# Fitting a nanobody to a DUF3263 protein

A phenylalanine sits on a helix of our target, a DUF3263 domain-containing protein from Microbacterium, and all three binding loops (CDRs) of our starting nanobody converge on it. Every structure and binding outcome here is computed, with nothing measured at the bench.

Target sequence: MPAPTVQQLLDFEAAHADGLGDIEGEIRRMLGIPPARYFQLLMRAAATMEGQAHDAITAHRILRQIATSRATAAPSPGRAGPRGARS

Starting nanobody: QVQLQESGGGLVQAGGSLRLSCAASGGTVIIYDVGWFRQAPGKEREFVAASLWIGGSTYYADSVRGRFTISRDNAKNTVYLEMNSLKPEDTAVYYCAARRPFQGSPSRPDRYRFWGQGTQVTVSS

Folding the sequences together gives this model.
């Protein structure tokens, strides 16, 4: 069984972005991979030119949240963590 | 479907410490963002702390920063909230909650699909 394509990963993410439903079960049933693997592949898919050309809105949302998480190690003037911060 | 159960609440004097546990079952806590919220009588539920799946990033409300620490034990499928230097203002029912990754700000309770039943923390002066 072939691995999910960049397009399939981003289409799945777009369809399930609202957080409703059983994401663990849906990933296993629909994509046939472990959920932790899905999120790793999704991050890679969002970073590709193919992924961004396919669904720029979903890809940029993922990339922004990756960058925000990485930036917690950077010095912030007098603030830590998101309280009213952008996602 | 994941289910969450809090424990570790109780009565403690101001300046004291407690550790809350959020044990997950029916699902794997590792793949979720986990947040702690609290609600005092007559008040709105407020954000306390979160541990996000991505990068293991942690976030804290200003009122608890430096006093509370969120952590995970993936082998036990459990998330902890260590609460130090407790104040009477920390008195509340504490809830753990889980959401799928990539949902934006962790402080929004409407983004959390799964909720525990809550554990009471009472800090006496």
């Amino acid at each position: 069984m072939p691995a999910p394509t960049v397009q399939q990963l981003l289409d799945f993410e777009a369809a399930h972005a609202d957080g409703l439903g059983d994401i663990e079960g849906e990933i296993r049933r629909m994509l046939g991979i472990p959920p932790a693997r899905y999120f790793q592949l999704l991050m890679r898919a969002a970073a590709t030119m193919e992924g961004q050309a396919h669904d720029a809105i979903t890809a940029h949302r993922i990339l922004r949240q990756i960058a925000t998480s990485r930036a917690t190690a950077a010095p912030s003037p007098g603030r830590a963590g998101p309280r009213g911060a952008r996602s | 479907q994941v289910q969450l159960q809090e424990s570790g609440g109780g009565l403690v004097q101001a300046g004291g410490s407690l550790r809350l546990s959020c044990a997950a079952s029916g699902g794997t806590v590792i793949i979720y963002d986990v947040g702690w919220f609290r609600q005092a009588p007559g008040k709105e539920r407020e954000f306390v702390a979160a541990s996000l799946w991505i990068g293991g990033s942690t976030y804290y409300a200003d009122s608890v920063r430096g006093r509370f620490t969120i952590s995970r034990d993936n082998a036990k499928n459990t998330v902890y909230l260590e609460m130090n230097s407790l104040k009477p203002e920390d008195t509340a029912v504490y809830y753990c909650a889980a959401r799928r990754p990539f949902q934006g700000s962790p402080s929004r309770p409407d983004r959390y699909r799964f909720w525990g039943q809550g554990t009471q923390v009472t800090v006496s002066s």

Numbering runs sequentially along each chain, not by an antibody scheme. The phenylalanine is target F39, and against it the binder places I31 from CDR1, W53 from CDR2, and P101 and F102 from CDR3. Binder Y32 adds a hydrogen bond to target E24, and binder R100 a salt bridge to target E13. Each mutant is a nanobody built from the best design so far.

## 1. G27->S/G104->L

Does G27->S/G104->L cost us any binding?

Result: Yes, predicted binding falls sharply.

Binder G27 in CDR1 only grazes target E24, while the backbone of G104 in CDR3 hydrogen-bonds to target Q65. The mutant cannot be placed reliably on the target. Glycine permits turns that other residues resist, so either loop may need it.

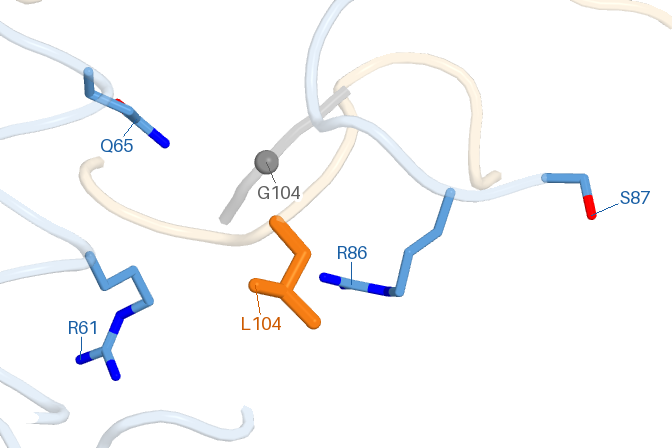
G104->L near target R61 and Q65, with the old residue in gray, the new in orange and the target's in blue. Throughout, dashed lines are the polar contacts of just the one model drawn; some don't hold up in repeat predictions, and the text doesn't count them.

## 2. W53->A/G55->L/Q103->H

How would you describe the impact of W53->A/G55->L/Q103->H on binding?

Result: Positive, the prediction says, and we carry all three forward.

In CDR2, A53 gives up tryptophan's contacts with target F39 and M43, while L55 reaches target I66 and S69, where glycine had no steady hold. The binder shifts, and its I54 moves onto target F39. In CDR3, H103 keeps glutamine's hydrogen bonds and adds one to the backbone of target D18. Redistributed hydrophobic packing may help, but no single mutation can claim the credit.

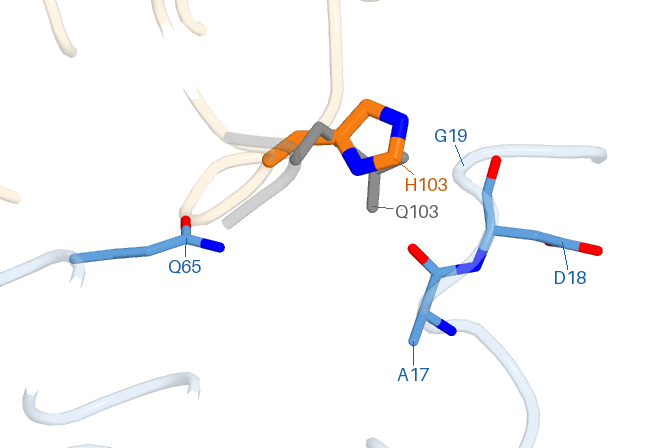
Q103->H beside target A17, D18, G19 and Q65.

## 3. I54->Y

Does I54->Y give better affinity than the best design so far?

Result: No, its predicted affinity is much poorer.

Binder I54 rests on target F39 and M43. Tyrosine trades target M43 for A36 and Q40, and the shifted binder loses hydrogen bonds to target H16, E24 and S69. The ring is probably too bulky to fit without disturbing the other contacts.

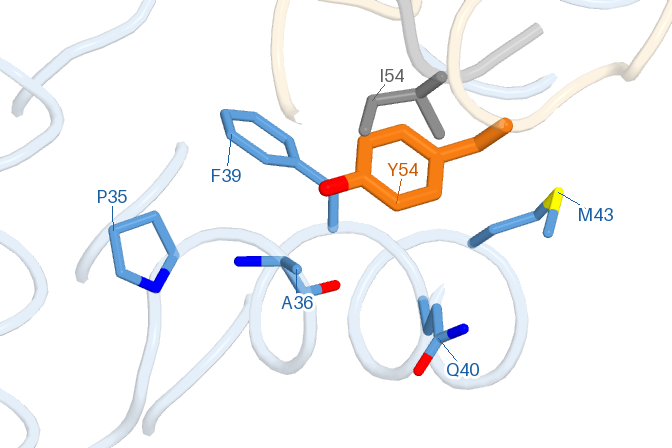
I54->Y among target A36, F39, Q40 and M43.

## 4. Y59->S

Does Y59->S cost us anything in binding?

Result: No cost; predicted binding holds, though without a gain we keep Y59.

This CDR2 position swaps contact with target T72 for A73. The binder resettles, its L55 gaining target R70 as its I54 loses target M43. Such exchanges may roughly cancel.

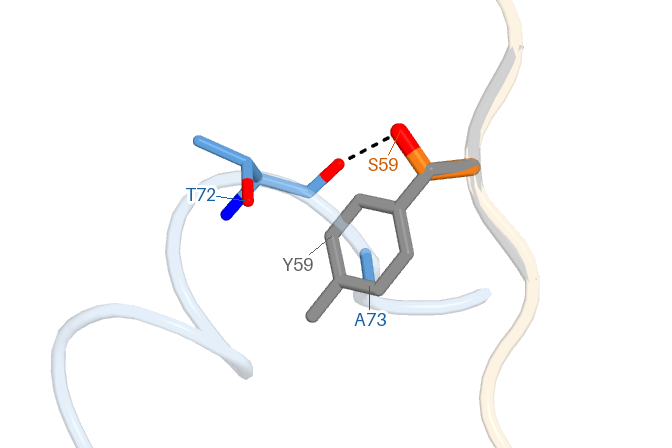
Y59->S near target T72 and A73, with the old binder laid onto the new pose.

## 5. I31->V/H103->K/F114->I

What is the impact of I31->V/H103->K/F114->I on binding?

Result: Strongly negative, by prediction.

Beforehand, binder I31 nestles against target E24, P35, A36 and F39, binder H103 bonds to the target backbone at A17 and D18, and binder F114 in CDR3 brushes target G21. The mutant has no trustworthy pose, so we cannot apportion blame.

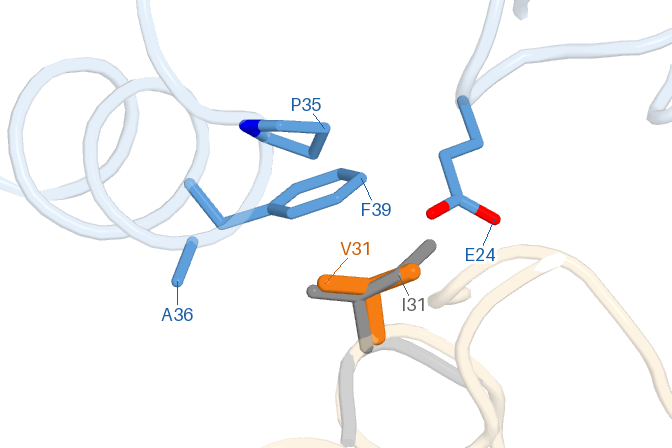
I31->V near target E24, P35, A36 and F39, with the mutant laid onto the earlier pose.

## 6. Y59->F

Does Y59->F improve affinity over the best design so far?

Result: No, computed affinity is about equal, and Y59 stays.

Phenylalanine preserves the contact with target T72 and adds A73. Tyrosine's hydroxyl seems dispensable, and the serine mutant suggests the ring is too.

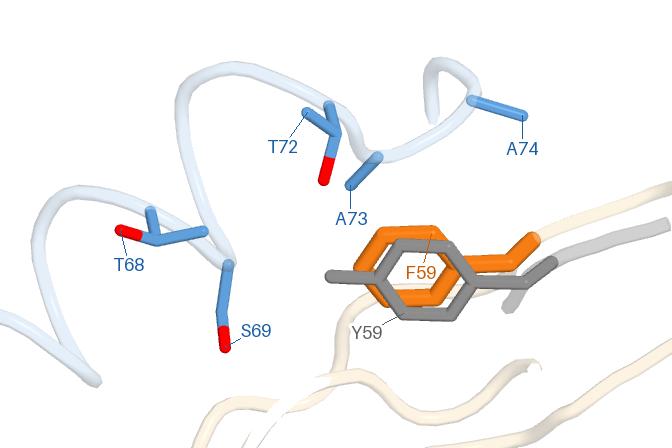
Y59->F beside target S69, T72 and A73.

## 7. I31->S

Is there a binding cost to I31->S?

Result: Yes, a large predicted loss.

Isoleucine fills the space by target E24, P35, A36 and F39; with serine, no convincing docked arrangement emerges. A small polar side chain probably cannot cover this mostly hydrophobic patch. The earlier valine mutant fits a need for bulk, although it carries other mutations.

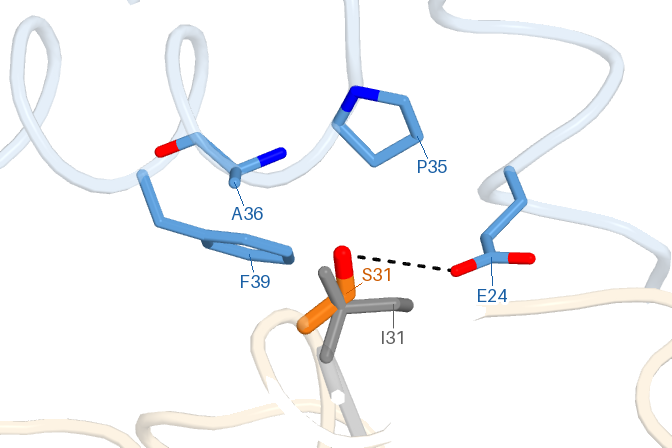
I31->S with target E24, P35, A36 and F39.

## 8. F102->W

How does F102->W affect binding?

Result: The modelled effect is strongly negative.

Binder F102 occupies a pocket lined by target F39, L42, M43, I62 and Q65. Tryptophan stays there, exchanging target Q65 for I66, but the binder moves and loses hydrogen bonds to target A17 and S69. The pocket appears sized for the smaller ring.

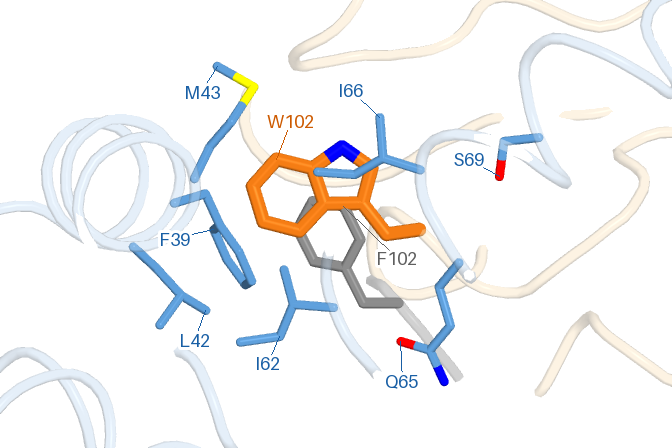
F102->W among target F39, L42, M43, I62 and I66.

## 9. L55->Y/Y59->D/R113->L

Does L55->Y/Y59->D/R113->L give us better affinity?

Result: No, far poorer affinity is predicted.

Binder Y55 keeps leucine's contacts with target I66 and S69 and adds R70. In CDR3, L113 settles on target L20, which arginine only skimmed. But binder D59 lets go of target T72, and binder S57 loses its hydrogen bond to target S69. Extra bulk or the new negative charge could be responsible.

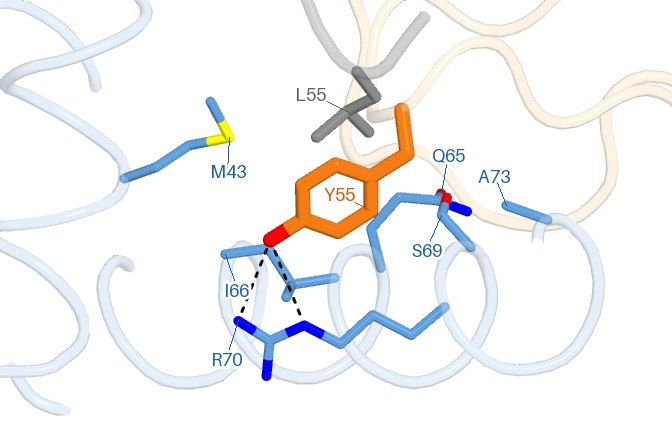
L55->Y beside target I66, S69 and R70.

## 10. T58->P/Y59->H

Do we give up any binding with T58->P/Y59->H?

Result: Yes, predicted binding drops.

In CDR2, P58 loses threonine's faint touch on target A73, while binder H59 leaves target T72 to hydrogen-bond with the target backbone from S69 to A71. In the shifted pose, binder Y32 and I54 lose packing against target E24 and M43, respectively. Proline's rigidity may reshape the loop at a price the new bonds cannot repay.

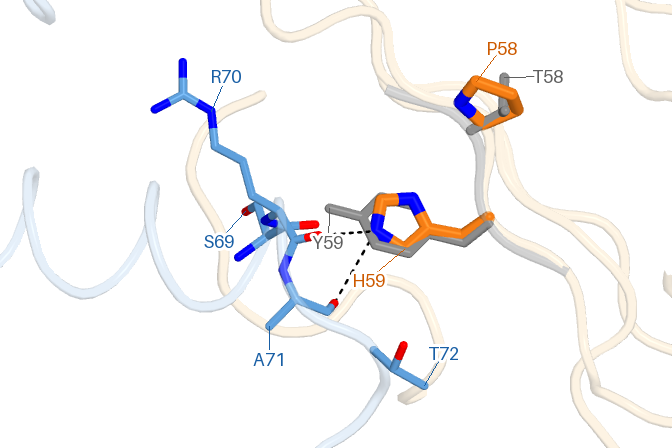
T58->P/Y59->H near target S69 to T72, with the old binder laid onto the new pose.

## 11. H103->R

How would you describe the effect of H103->R?

Result: Very negative for predicted binding.

Histidine lies along the target's A17 to G19 loop, bonding to its backbone. With arginine, the binder's placement becomes uncertain. A long, positive side chain may suit this spot poorly, which would also fit the earlier lysine-containing mutant.

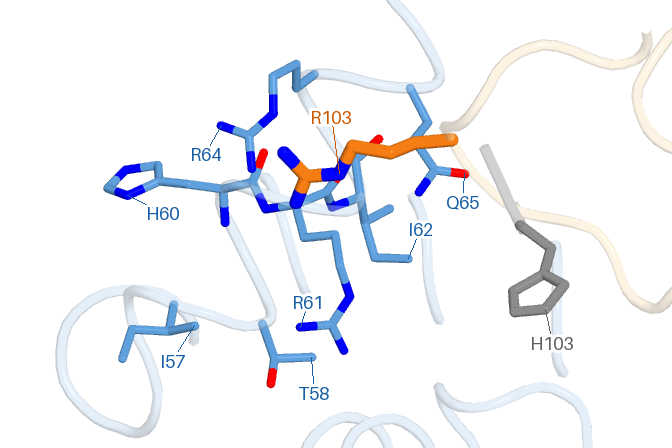
H103->R near target R61, R64 and Q65, with the mutant laid onto the earlier pose.

## 12. H103->L/R113->K

Does H103->L/R113->K give better affinity than the best design so far?

Result: Yes, predicted affinity improves, and both mutations carry forward.

Binder L103 drops histidine's bonds to target A17 and D18 but retains its backbone bond to target Q65. Binder K113 leans on target L20 and G21, which arginine hardly reached. Those histidine bonds thus seem optional, though either mutation could supply the gain.

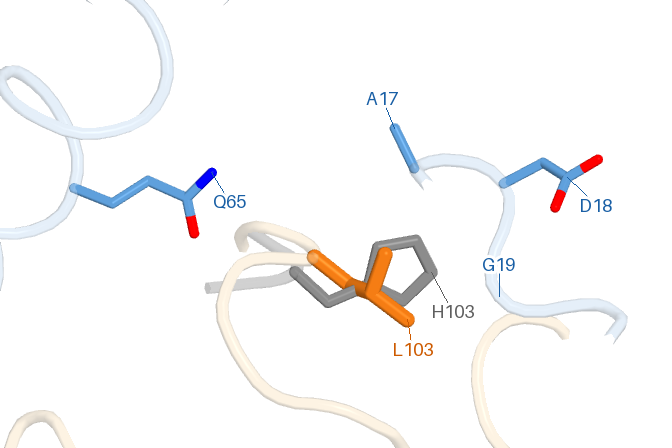
H103->L with target A17, D18, G19 and Q65.

## 13. V29->F

Does V29->F cost us any binding?

Result: No, it gains predicted binding, so we keep it.

Neither side chain at this CDR1 position touches the target steadily, so direct contacts do not explain the gain. Binder T28 does recover a hydrogen bond to target E24, and binder S57 gains packing against target S69. Phenylalanine may support the loop's shape.

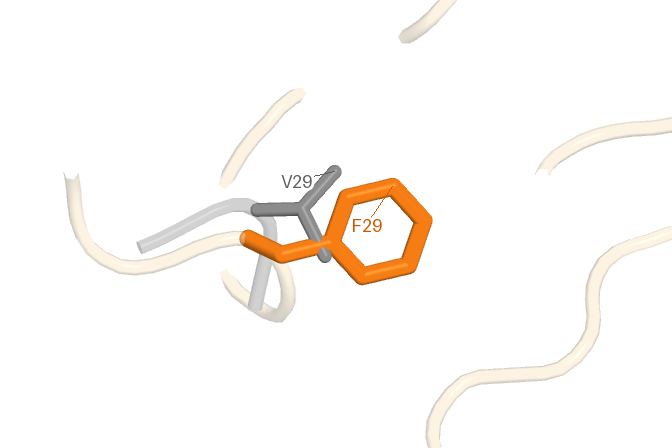
V29->F, with no target residue close enough to draw.

## 14. L55->A/F102->Y

What impact does L55->A/F102->Y have on binding?

Result: A strongly negative one is predicted.

Binder L55 covers target Q65, I66 and S69, whereas alanine scarcely reaches S69. Binder Y102 remains in the pocket but loses target M43, as does binder I54. Lost packing and a hydroxyl in greasy surroundings are both plausible causes.

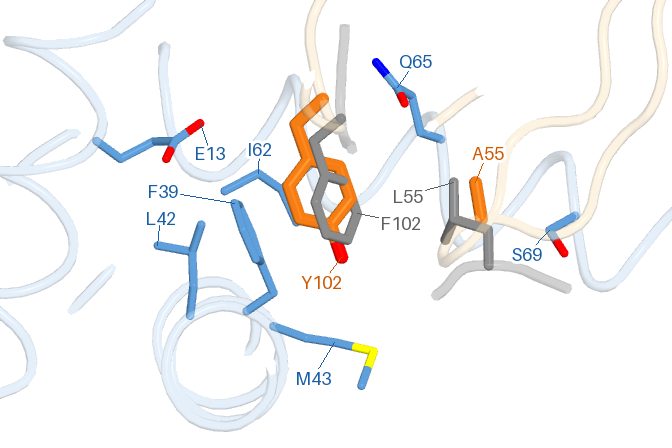
L55->A/F102->Y among target F39, M43, I62, Q65 and S69.

## 15. Y32->H/G56->F/R100->I

Does Y32->H/G56->F/R100->I raise affinity for the target?

Result: No, expected affinity is much poorer.

Binder H32 loses tyrosine's hydrogen bond to target E24. Binder I100 still touches target I23 but forfeits arginine's salt bridge to target E13 and bond to target H16. In CDR2, F56 finds no lasting partner. Abandoning the glutamates likely hurts, though these mutations are not tested separately.

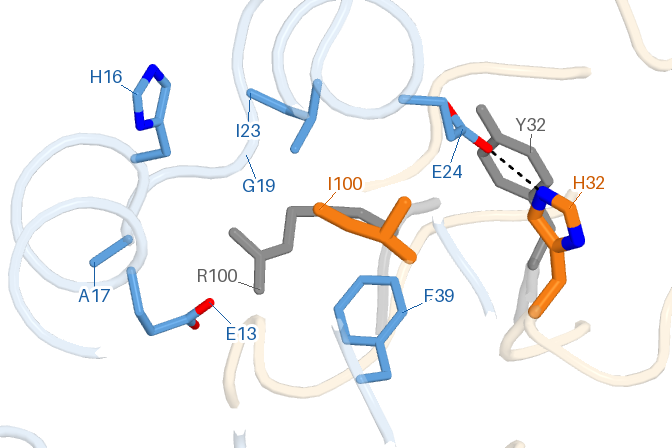
Y32->H/R100->I near target E13, H16, I23 and E24.

## 16. S57->L

Does S57->L come at a cost in binding?

Result: Yes, modelled binding weakens.

This CDR2 serine hydrogen-bonds to target S69. Leucine instead lies against target S69, R70 and A73. The shifted loop makes new hydrogen bonds, but binder I54 loses target M43 and binder L55 loses target Q65. A small polar residue may keep those neighbours better seated.

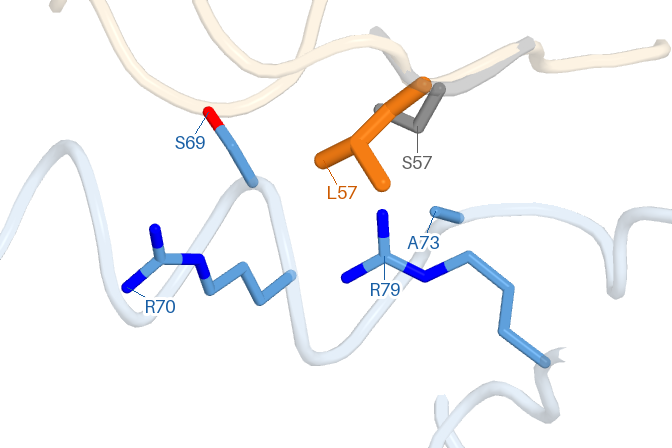
S57->L near target S69, R70 and A73, with the old binder laid onto the new pose.

## What this target wants

The best design overall is mutant 13, carrying V29->F/W53->A/G55->L/Q103->L/R113->K. It has a confidently modelled interface and is predicted to bind far better than the start.

Final sequence: QVQLQESGGGLVQAGGSLRLSCAASGGTFIIYDVGWFRQAPGKEREFVAASLAILGSTYYADSVRGRFTISRDNAKNTVYLEMNSLKPEDTAVYYCAARRPFLGSPSRPDRYKFWGQGTQVTVSS

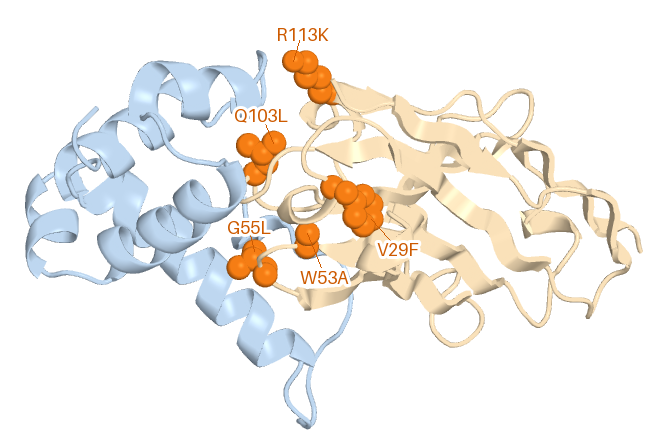
The final complex, with the target pale blue, the binder pale orange and side chains that differ from the start as orange spheres.

The predictions favor closely sized hydrophobic side chains around target F39 and M43: isoleucine at binder positions 31 and 54, and phenylalanine at 102. Binder L55 extends that packing to target I66. Around this core, they favor keeping binder Y32 and R100 paired with target E24 and E13, and a small hydrogen-bonding residue at binder position 57 facing target S69.

The favored binder also keeps G104, whose backbone meets target Q65, and includes L103, K113 and the apparently indirect helper F29. Its position 59 tolerates serine or phenylalanine. The predictions argue against a small polar residue at binder position 31, larger side chains at 54, 57 or 102, and a long positive one at 103, and against new contacts that come at the expense of the existing core.